# Minibinder mutations against a Lactobacillaceae transcription regulator

The target was a transcription regulator from Lactobacillaceae.

Target sequence: MSPQEMKNKKLIDIFQAFINLLQVKNSETITITELTQKAGVSRTYYYKHFTTFDDIISEFEMLSIIKYIRQLPNQAKLNFSTLMEHYFQLALSNIDSQLTLLRSGKEQVMIKSFVTTYQYLLQNDMLIKFSKNGRSEDKYWADFIAGAVVNTSLGWLKRGATETPRYMGEKMASFLELN

Starting binder: DMTEEDQKLLGEDLYLEYALKVGDEDGVDGEEAFDKFIEAYKENPEIFEELLKDYDEETRKFFKELLNQ

A model of the two together, with the target as the first chain:
């Protein structure tokens, strides 16, 4: 396992440990010692990479999106509908952790994480410009999209995710292409 | 009052940071990582002294005691 793969594995392990603990106890009762022991990582690892437990959520979601985009074939450029389709696919693939975060009151953390991830993708030219009015670079655009998409995704998961990720991605694109 | 497991995990973390800093792409597991950490320190202690600046005094003191064995 390469050093980068080992670094990614530590983040995945501590995220999964955090989710598992959230399923059985309140966030404020979880200790760093308990979390790191369950994850198989050092307490020093925690203090070096995170300020709060919520940072684990943000770092995991950043890693997940970046890995998915880098696995896309043929250097395909992503339009908004395709990007959203993959977001909904990732949400479905992680439905248990997503619903655990919702039940734990972590919606605002998920929204902030989306904003950070979206801005990273824009700054690194990983997205095709896809706003018809050039609004994709507006400072409020990321906030608006994050709120709309995260809330819609969580509602979709709560109702059993009966529509496909493709349908949901097209729906997000349709809503945001205003008349 | 670090346990043997805590010491192993710390050594793994330090070697991992060293490997990423110098661009070493060779993989290791956790048991091997501690031995590679010791070897890398002996060969290039200045890099590890730089990495240790980001750690608290207790961790630096523990690390120095470990190396004096």
């Amino acid at each position: 396992m390469s050093p980068q793969e080992m670094k990614n594995k530590k983040l995945i392990d501590i995220f999964q440990a955090f989710i598992n603990l959230l399923q059985v106890k309140n966030s404020e009762t979880i200790t760093i010692t308990e979390l790191t022991q369950k994850a198989g990582v050092s307490r020093t690892y925690y203090y070096k990479h995170f300020t709060t437990f919520d940072d684990i959520i943000s770092e995991f979601e950043m890693l997940s999106i970046i890995k998915y985009i880098r696995q896309l074939p043929n250097q395909a450029k992503l339009n908004f509908s395709t990007l959203m389709e993959h977001y909904f696919q990732l949400a479905l693939s992680n439905i248990d952790s997503q619903l655990t975060l919702l039940r734990s009151g972590k919606e605002q953390v998920m929204i902030k994480s989306f904003v950070t991830t979206y801005q990273y993708l824009l700054q690194n030219d990983m997205l095709i410009k896809f706003s018809k009015n050039g609004r994709s670079e507006d400072k409020y655009w990321a906030d608006f999209i994050a709120g709309a998409v995260v809330n819609t995704s969580l509602g979709w998961l709560k109702r059993g995710a009966t529509e496909t990720p493709r349908y949901m991605g097209e729906k997000m694109a349709s809503f945001l292409e205003l008349n | 009052d670090m346990t043997e497991e805590d010491q192993k995990l710390l050594g793994e973390d330090l070697y991992l940071e060293y490997a990423l800093k110098v661009g070493d792409e060779d993989g290791v597991d956790g048991e091997e990582a501690f031995d590679k950490f010791i070897e890398a320190y002996k060969e290039n202690p200045e890099i590890f002294e730089e990495l240790l600046k980001d750690y608290d005094e207790e961790t630096r003191k523990f690390f120095k005691e470990l190396l004096n064995q």

All structures and outcomes here are computed predictions, untested at the bench.

## Round 1: Glu12 to Gly, Tyr55 to Gln

Binder Glu12 formed a salt bridge with target Lys10, while Tyr55 rested against target Thr44 and Lys48. Mutating them to Gly and Gln appeared to impair predicted binding. No reliable pose emerged; losing either the charge or the aromatic ring could have been responsible.

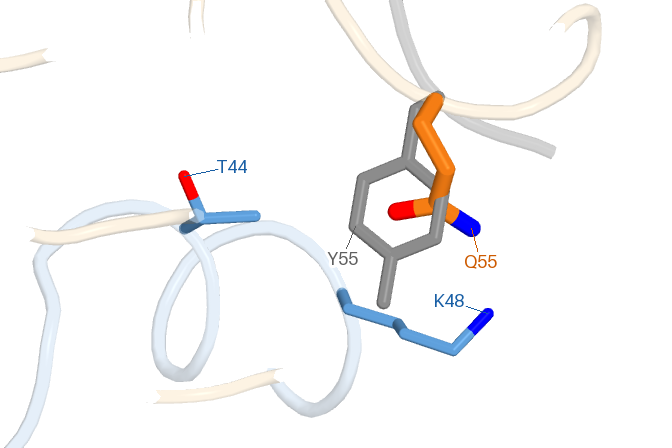
Tyr55 to Gln overlaid on the earlier pose, with the old side chain gray, the new one orange, and target Thr44 and Lys48 blue. Here and below, any dashes link polar atoms that lie close in one sampled model; a bond that most other predictions lack is treated as absent in the text.

## Round 2: Glu25 to Asp, Asp26 to Gly

Both binder loop residues grazed target Pro3, and Glu25 also brushed target Ser2. This variant was predicted to bind about as well as the start, which remained the working design. The replacements stayed at the fringe, suggesting that neither original side chain contributed much.

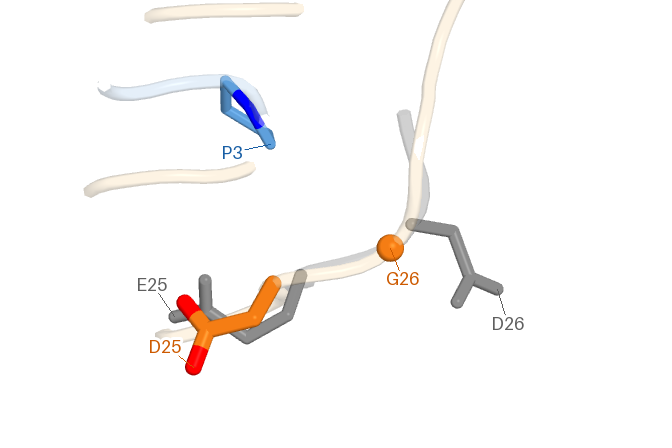
Glu25 to Asp and Asp26 to Gly, with target Pro3.

## Round 3: Asp24 to Asn, Gly27 to Glu

Binder Asp24 skimmed target Pro3, and Gly27 hardly reached target Met1 and Ser2. With both mutations included, the binder was expected to outbind the working design, and they were carried forward.

Glu27 settled against target Met1, Asn24 remained peripheral, and binder Leu20 gained contact with target Gln4. The added packing plausibly helped, though neither mutation was tried alone.

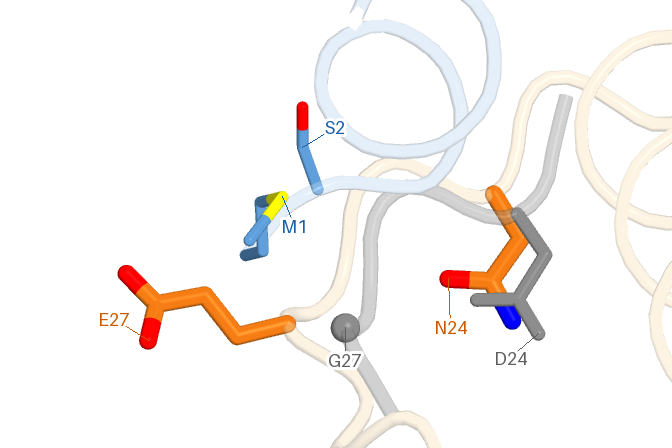
Asp24 to Asn and Gly27 to Glu, with target Met1 and Ser2.

## Round 4: Leu20 to Phe, Asn24 to Asp

Leu20, in the binder's first helix, covered target Pro3, Gln4 and Lys7; Asn24 only brushed that proline. The pair was annotated as reducing predicted affinity and was dropped. No dependable complex was obtained. The ring may have been too bulky, or the restored charge at position 24 unfavorable.

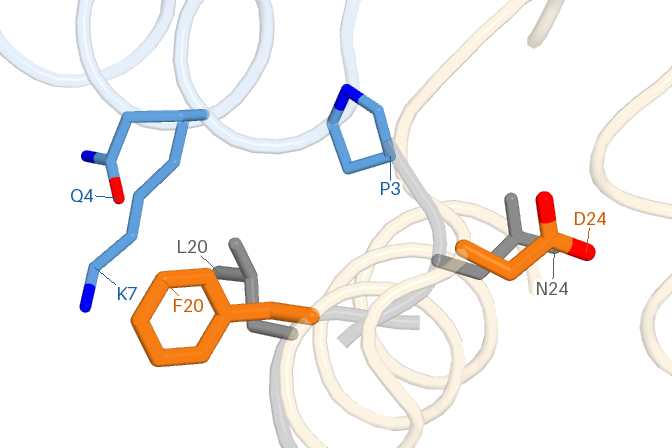
Leu20 to Phe and Asn24 to Asp overlaid on the earlier pose, with target Pro3, Gln4 and Lys7.

## Round 5: Leu9 to Tyr, Glu12 to Ile

In the first helix, binder Leu9 lay against the target's Gly40, Val41 and Ser42 loop. Glu12 touched target Met6 and paired with target Lys10. These mutations amounted to a large downgrade in predicted binding and were discarded. With no trustworthy pose, crowding by tyrosine and loss of the salt bridge were only possible explanations.

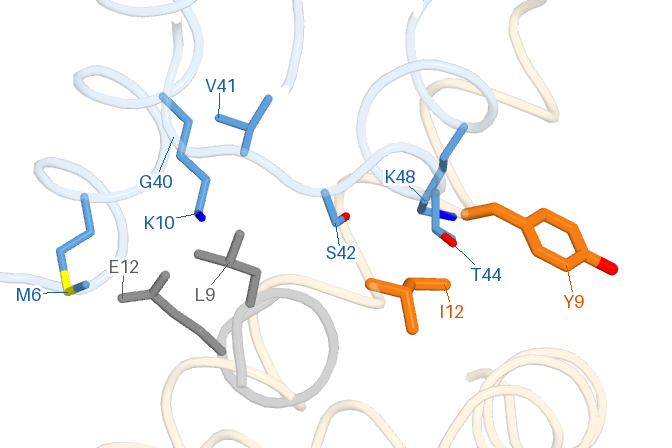
Leu9 to Tyr and Glu12 to Ile overlaid on the earlier pose, with target residues including Met6, Lys10 and Gly40 through Ser42.

## Round 6: Gly30 to Lys, Ala33 to Leu

In the binder's second helix, Gly30 grazed target Met6 and Ala33 made no consistent contact. The computed verdict was improved binding, and both mutations joined the working design.

Leu33 reached target Met6, while Lys30 sat near the like charge of target Lys10. Binder Asp6 gained a salt bridge to target Arg43, and binder Asp13 nestled against Lys10, as Glu12 lost its Met6 and Lys10 contacts. Leucine suits methionine's nonpolar side chain, a plausible but unisolated source of the gain.

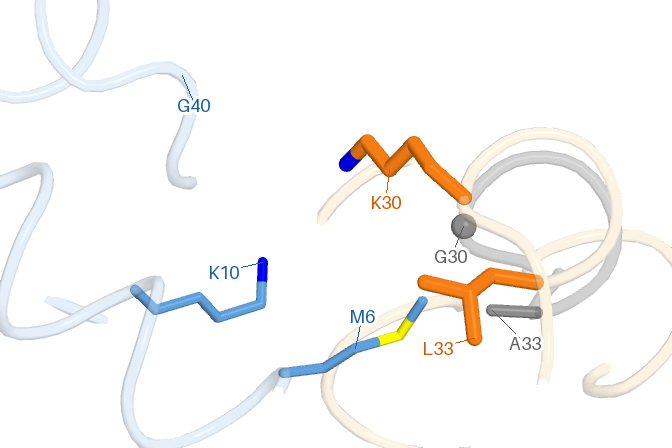
Gly30 to Lys and Ala33 to Leu, with target Met6, Lys10 and Gly40.

## Round 7: Asp13 to Gly

Binder Asp13 lay against target Lys10 and formed a salt bridge with it. Glycine appeared to impair predicted binding severely, so Asp13 stayed. The variant could not be placed reliably. It probably suffered from losing the charge pair, and glycine may also have loosened the first helix.

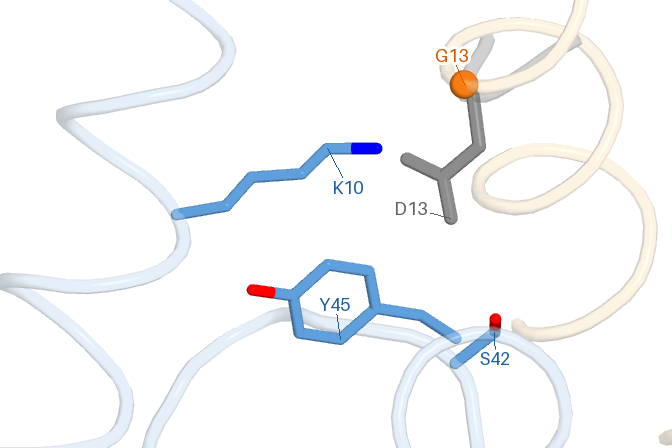
Asp13 to Gly, with target Lys10, Ser42 and Tyr45.

## Round 8: Asp6 to Ser, Tyr55 to His

Binder Asp6 paired with target Arg43, and Tyr55 leaned on target Thr44 from a loop. The variant was a much weaker predicted binder than the working design and was set aside. It gave no convincing pose. The missing charge, the smaller and more polar ring, or both could explain this.

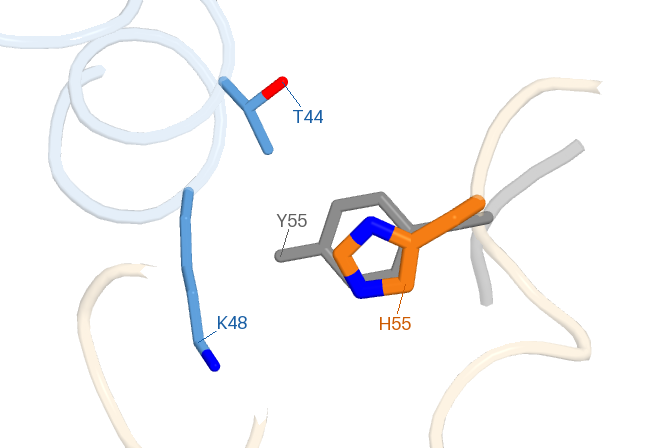
Tyr55 to His overlaid on the earlier pose, with target Thr44 and Lys48.

## Round 9: Met2 to Tyr, Leu16 to Phe

Binder Met2 brushed target Arg43 and Thr44, while Leu16, in the first helix, sat against target Pro3 and Met6. With these mutations, the binder was expected to fall far short of the working design, so neither was kept. Its placement was uncertain. Crowding at the more engaged position 16 seemed likelier than trouble at position 2.

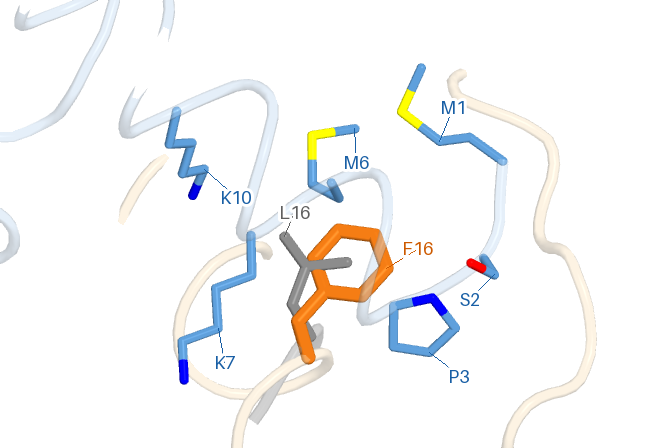
Leu16 to Phe, with target residues including Pro3, Met6, Lys7 and Lys10.

## Round 10: Glu17 to Gln, Leu33 to Ile

Binder Glu17 scarcely reached target Lys48, and Leu33 contacted target Met6. This pair was classed as strongly affinity-reducing in the prediction and was rejected. No reliable structure resulted. Isoleucine's branching near the backbone may have spoiled the packing, or neutralizing Glu17 may have weakened attraction to the lysine.

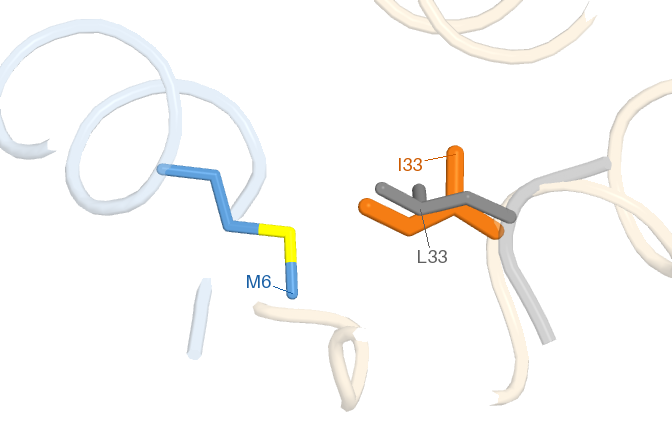
Leu33 to Ile overlaid on the earlier pose, with target Met6.

## Round 11: Glu27 to Val

Binder Glu27 rested on target Met1. Valine was a downgrade in predicted binding, so glutamate remained. Val27 still touched Met1, leaving the result unexplained by contacts. A longer, acidic side chain may better suit the target's amino terminus.

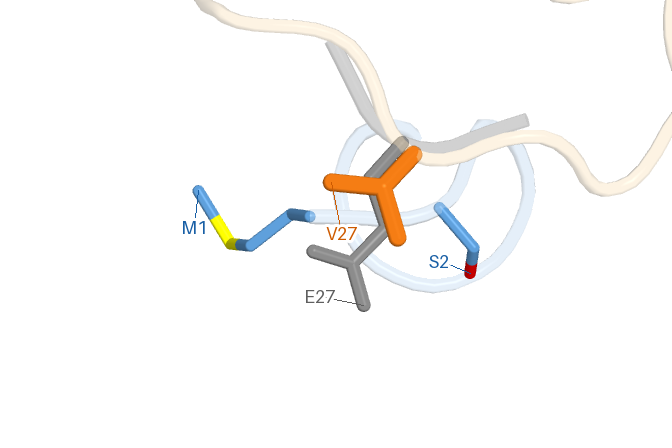
Glu27 to Val, with target Met1 and Ser2.

## Round 12: Leu20 to Glu

Binder Leu20 covered target Pro3 and Gln4. The modelled verdict on glutamate was worsened binding, and leucine stayed. Glu20 traded that packing for a salt bridge with target Lys7, which binder Leu16 now touched too. Covering the nonpolar proline ring was apparently worth more than the new charge pair.

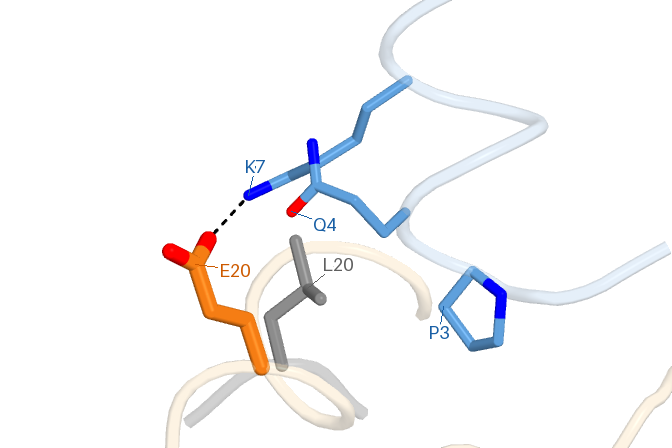
Leu20 to Glu, with target Pro3, Gln4 and Lys7.

## Round 13: Leu9 to Thr

Binder Leu9 spanned target Gly40, Val41 and Ser42. Threonine appeared to weaken predicted binding and was not adopted. It retained Val41 and Ser42, but binder Asp6 lost its salt bridge to target Arg43. The smaller, more polar residue may have seated this end of the helix less well.

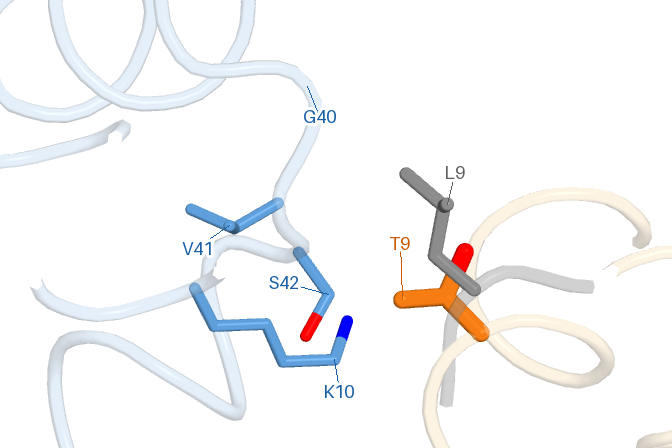
Leu9 to Thr, with target Lys10, Gly40, Val41 and Ser42.

## Round 14: Leu10 to Val

Binder Leu10, in the first helix, pressed against target Thr44. The valine variant was a much stronger predicted binder and became the working design.

Val10 kept the Thr44 contact, binder Asp6 gained packing against target Ser42, and binder Leu9 let go of target Gly40. These modest shifts hardly explained so large a gain, but a shorter side chain may have let the helix settle more snugly.

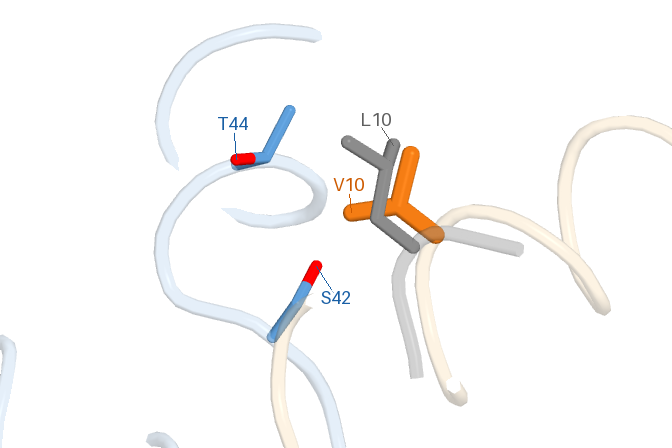
Leu10 to Val, with target Ser42 and Thr44.

## Round 15: Leu9 to Glu, Glu27 to Asp

Binder Leu9 touched target Val41 and Ser42, and Glu27 touched target Met1. Carrying both mutations, the binder was expected to underperform the working design, which was retained.

Glu9 kept those neighbors, added a salt bridge to target Lys10 and hydrogen bonded to Ser42. Asp27 kept Met1 and hydrogen bonded to the backbone of target Ser2, but approached the negative target Glu5. Binder Asp6 also lost its bridge to target Arg43. That loss and the repulsion may have outweighed the new bonds.

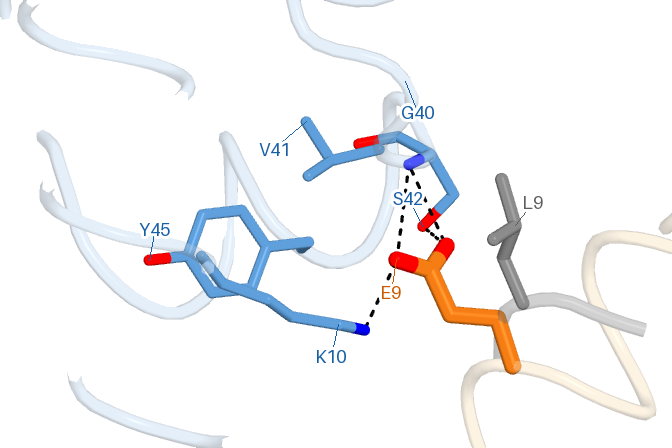
Leu9 to Glu, with target Lys10, Gly40, Val41, Ser42 and Tyr45.

## Round 16: Asp6 to Glu, Val10 to Phe

Binder Asp6 engaged target Ser42 and Arg43, while Val10 met target Thr44. The computed annotation was affinity-reducing, and neither mutation was kept.

Glu6 preserved the salt bridge but lost Ser42, and Phe10 still met Thr44. Binder Asp13 and Leu16 gained contacts with target Tyr45 and Lys10, respectively. The larger side chains may have shifted the helix into a poorer fit.

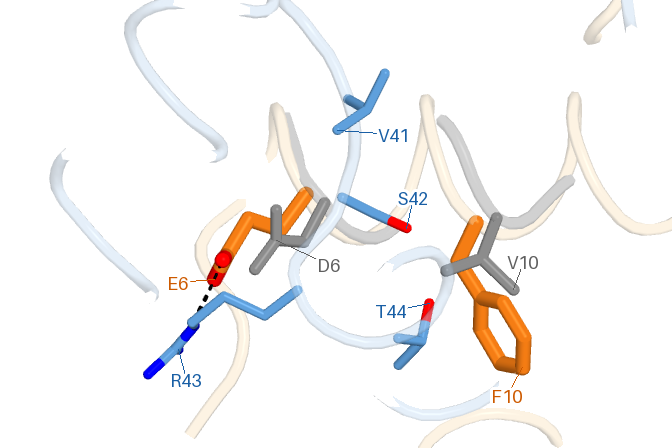
Asp6 to Glu and Val10 to Phe, with target Val41, Ser42, Arg43 and Thr44.

## Round 17: Asp6 to Ser, Glu25 to Phe

Binder Asp6 lay against target Ser42 and paired with target Arg43; Glu25 skimmed target Ser2 and Pro3. The mutations were a major downgrade in predicted binding and were dropped.

Ser6 lost the salt bridge and only grazed Ser42, while Phe25 stayed peripheral. Together with round 8, this pointed toward Asp6, although serine was never tried alone.

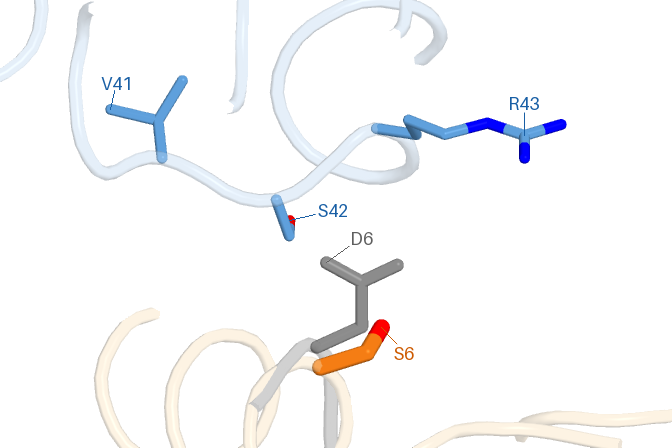
Asp6 to Ser, with target Val41, Ser42 and Arg43.

## Round 18: Leu16 to Trp, Glu25 to Ile

Binder Leu16 contacted target Pro3 and Met6, with Glu25 at the margin near target Ser2 and Pro3. The predicted verdict was much worse binding, leaving the working design unchanged.

Trp16 kept both contacts, and Ile25 brushed Pro3. However, binder Val28 lost its backbone hydrogen bond to target Met1, and both Val28 and Leu33 came away from Met6. The bulky tryptophan may have wedged the surfaces apart.

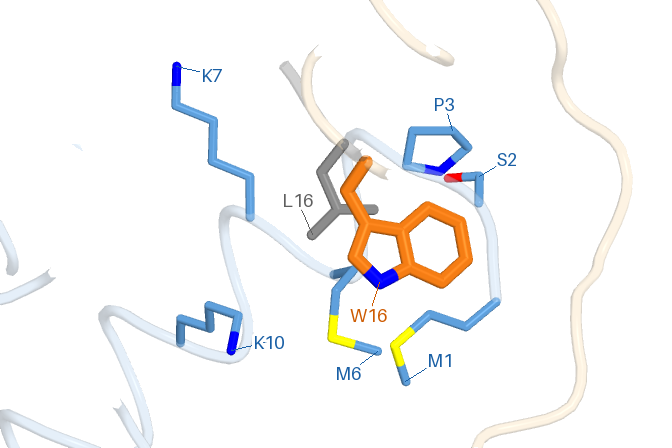
Leu16 to Trp, with target residues including Met1, Pro3 and Met6.

## The overall best design

The best design came from round 14, combining Leu10 to Val, Asp24 to Asn, Gly27 to Glu, Gly30 to Lys and Ala33 to Leu. It was predicted to bind far better than the start, with a confidently modelled interface.

Final binder: DMTEEDQKLVGEDLYLEYALKVGNEDEVDKEELFDKFIEAYKENPEIFEELLKDYDEETRKFFKELLNQ

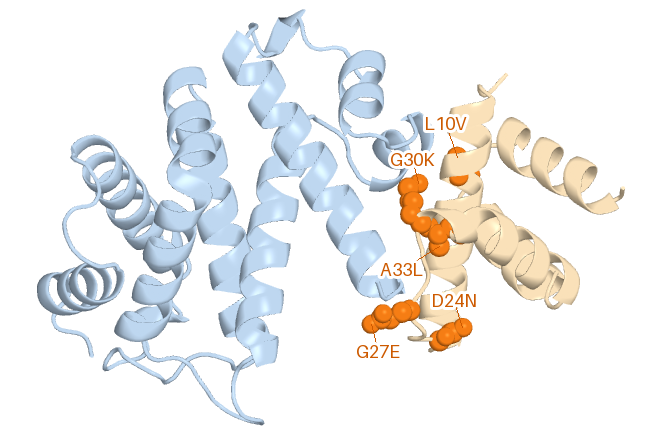
The final complex, with the target pale blue, the binder pale orange, and side chains that differ from the start as orange spheres.

## What this target wants from a binder

The predictions favored acidic residues on the binder's first helix: Asp13 facing target Lys10 and, on less direct evidence, Asp6 facing target Arg43. Between them, they favored Leu9 against target Val41 and Ser42, and a compact Val10 against target Thr44.

Target Pro3 and Met6 were best covered by small or medium aliphatic side chains, supplied by binder Leu16, Ala19, Leu20, Val28 and Leu33. Binder Glu27 and the Val28 backbone held target Met1, while aromatic Tyr55 lay against target Thr44 and Lys48.

The predictions disfavored removing the acids at binder positions 6, 13 and 27, or making positions 9 and 20 polar. Aromatics at positions 9, 10, 16 and 20 also fared poorly, though always alongside another mutation. Extra polar contacts did not pay off in variants that gave up existing packing or the bridge to target Arg43.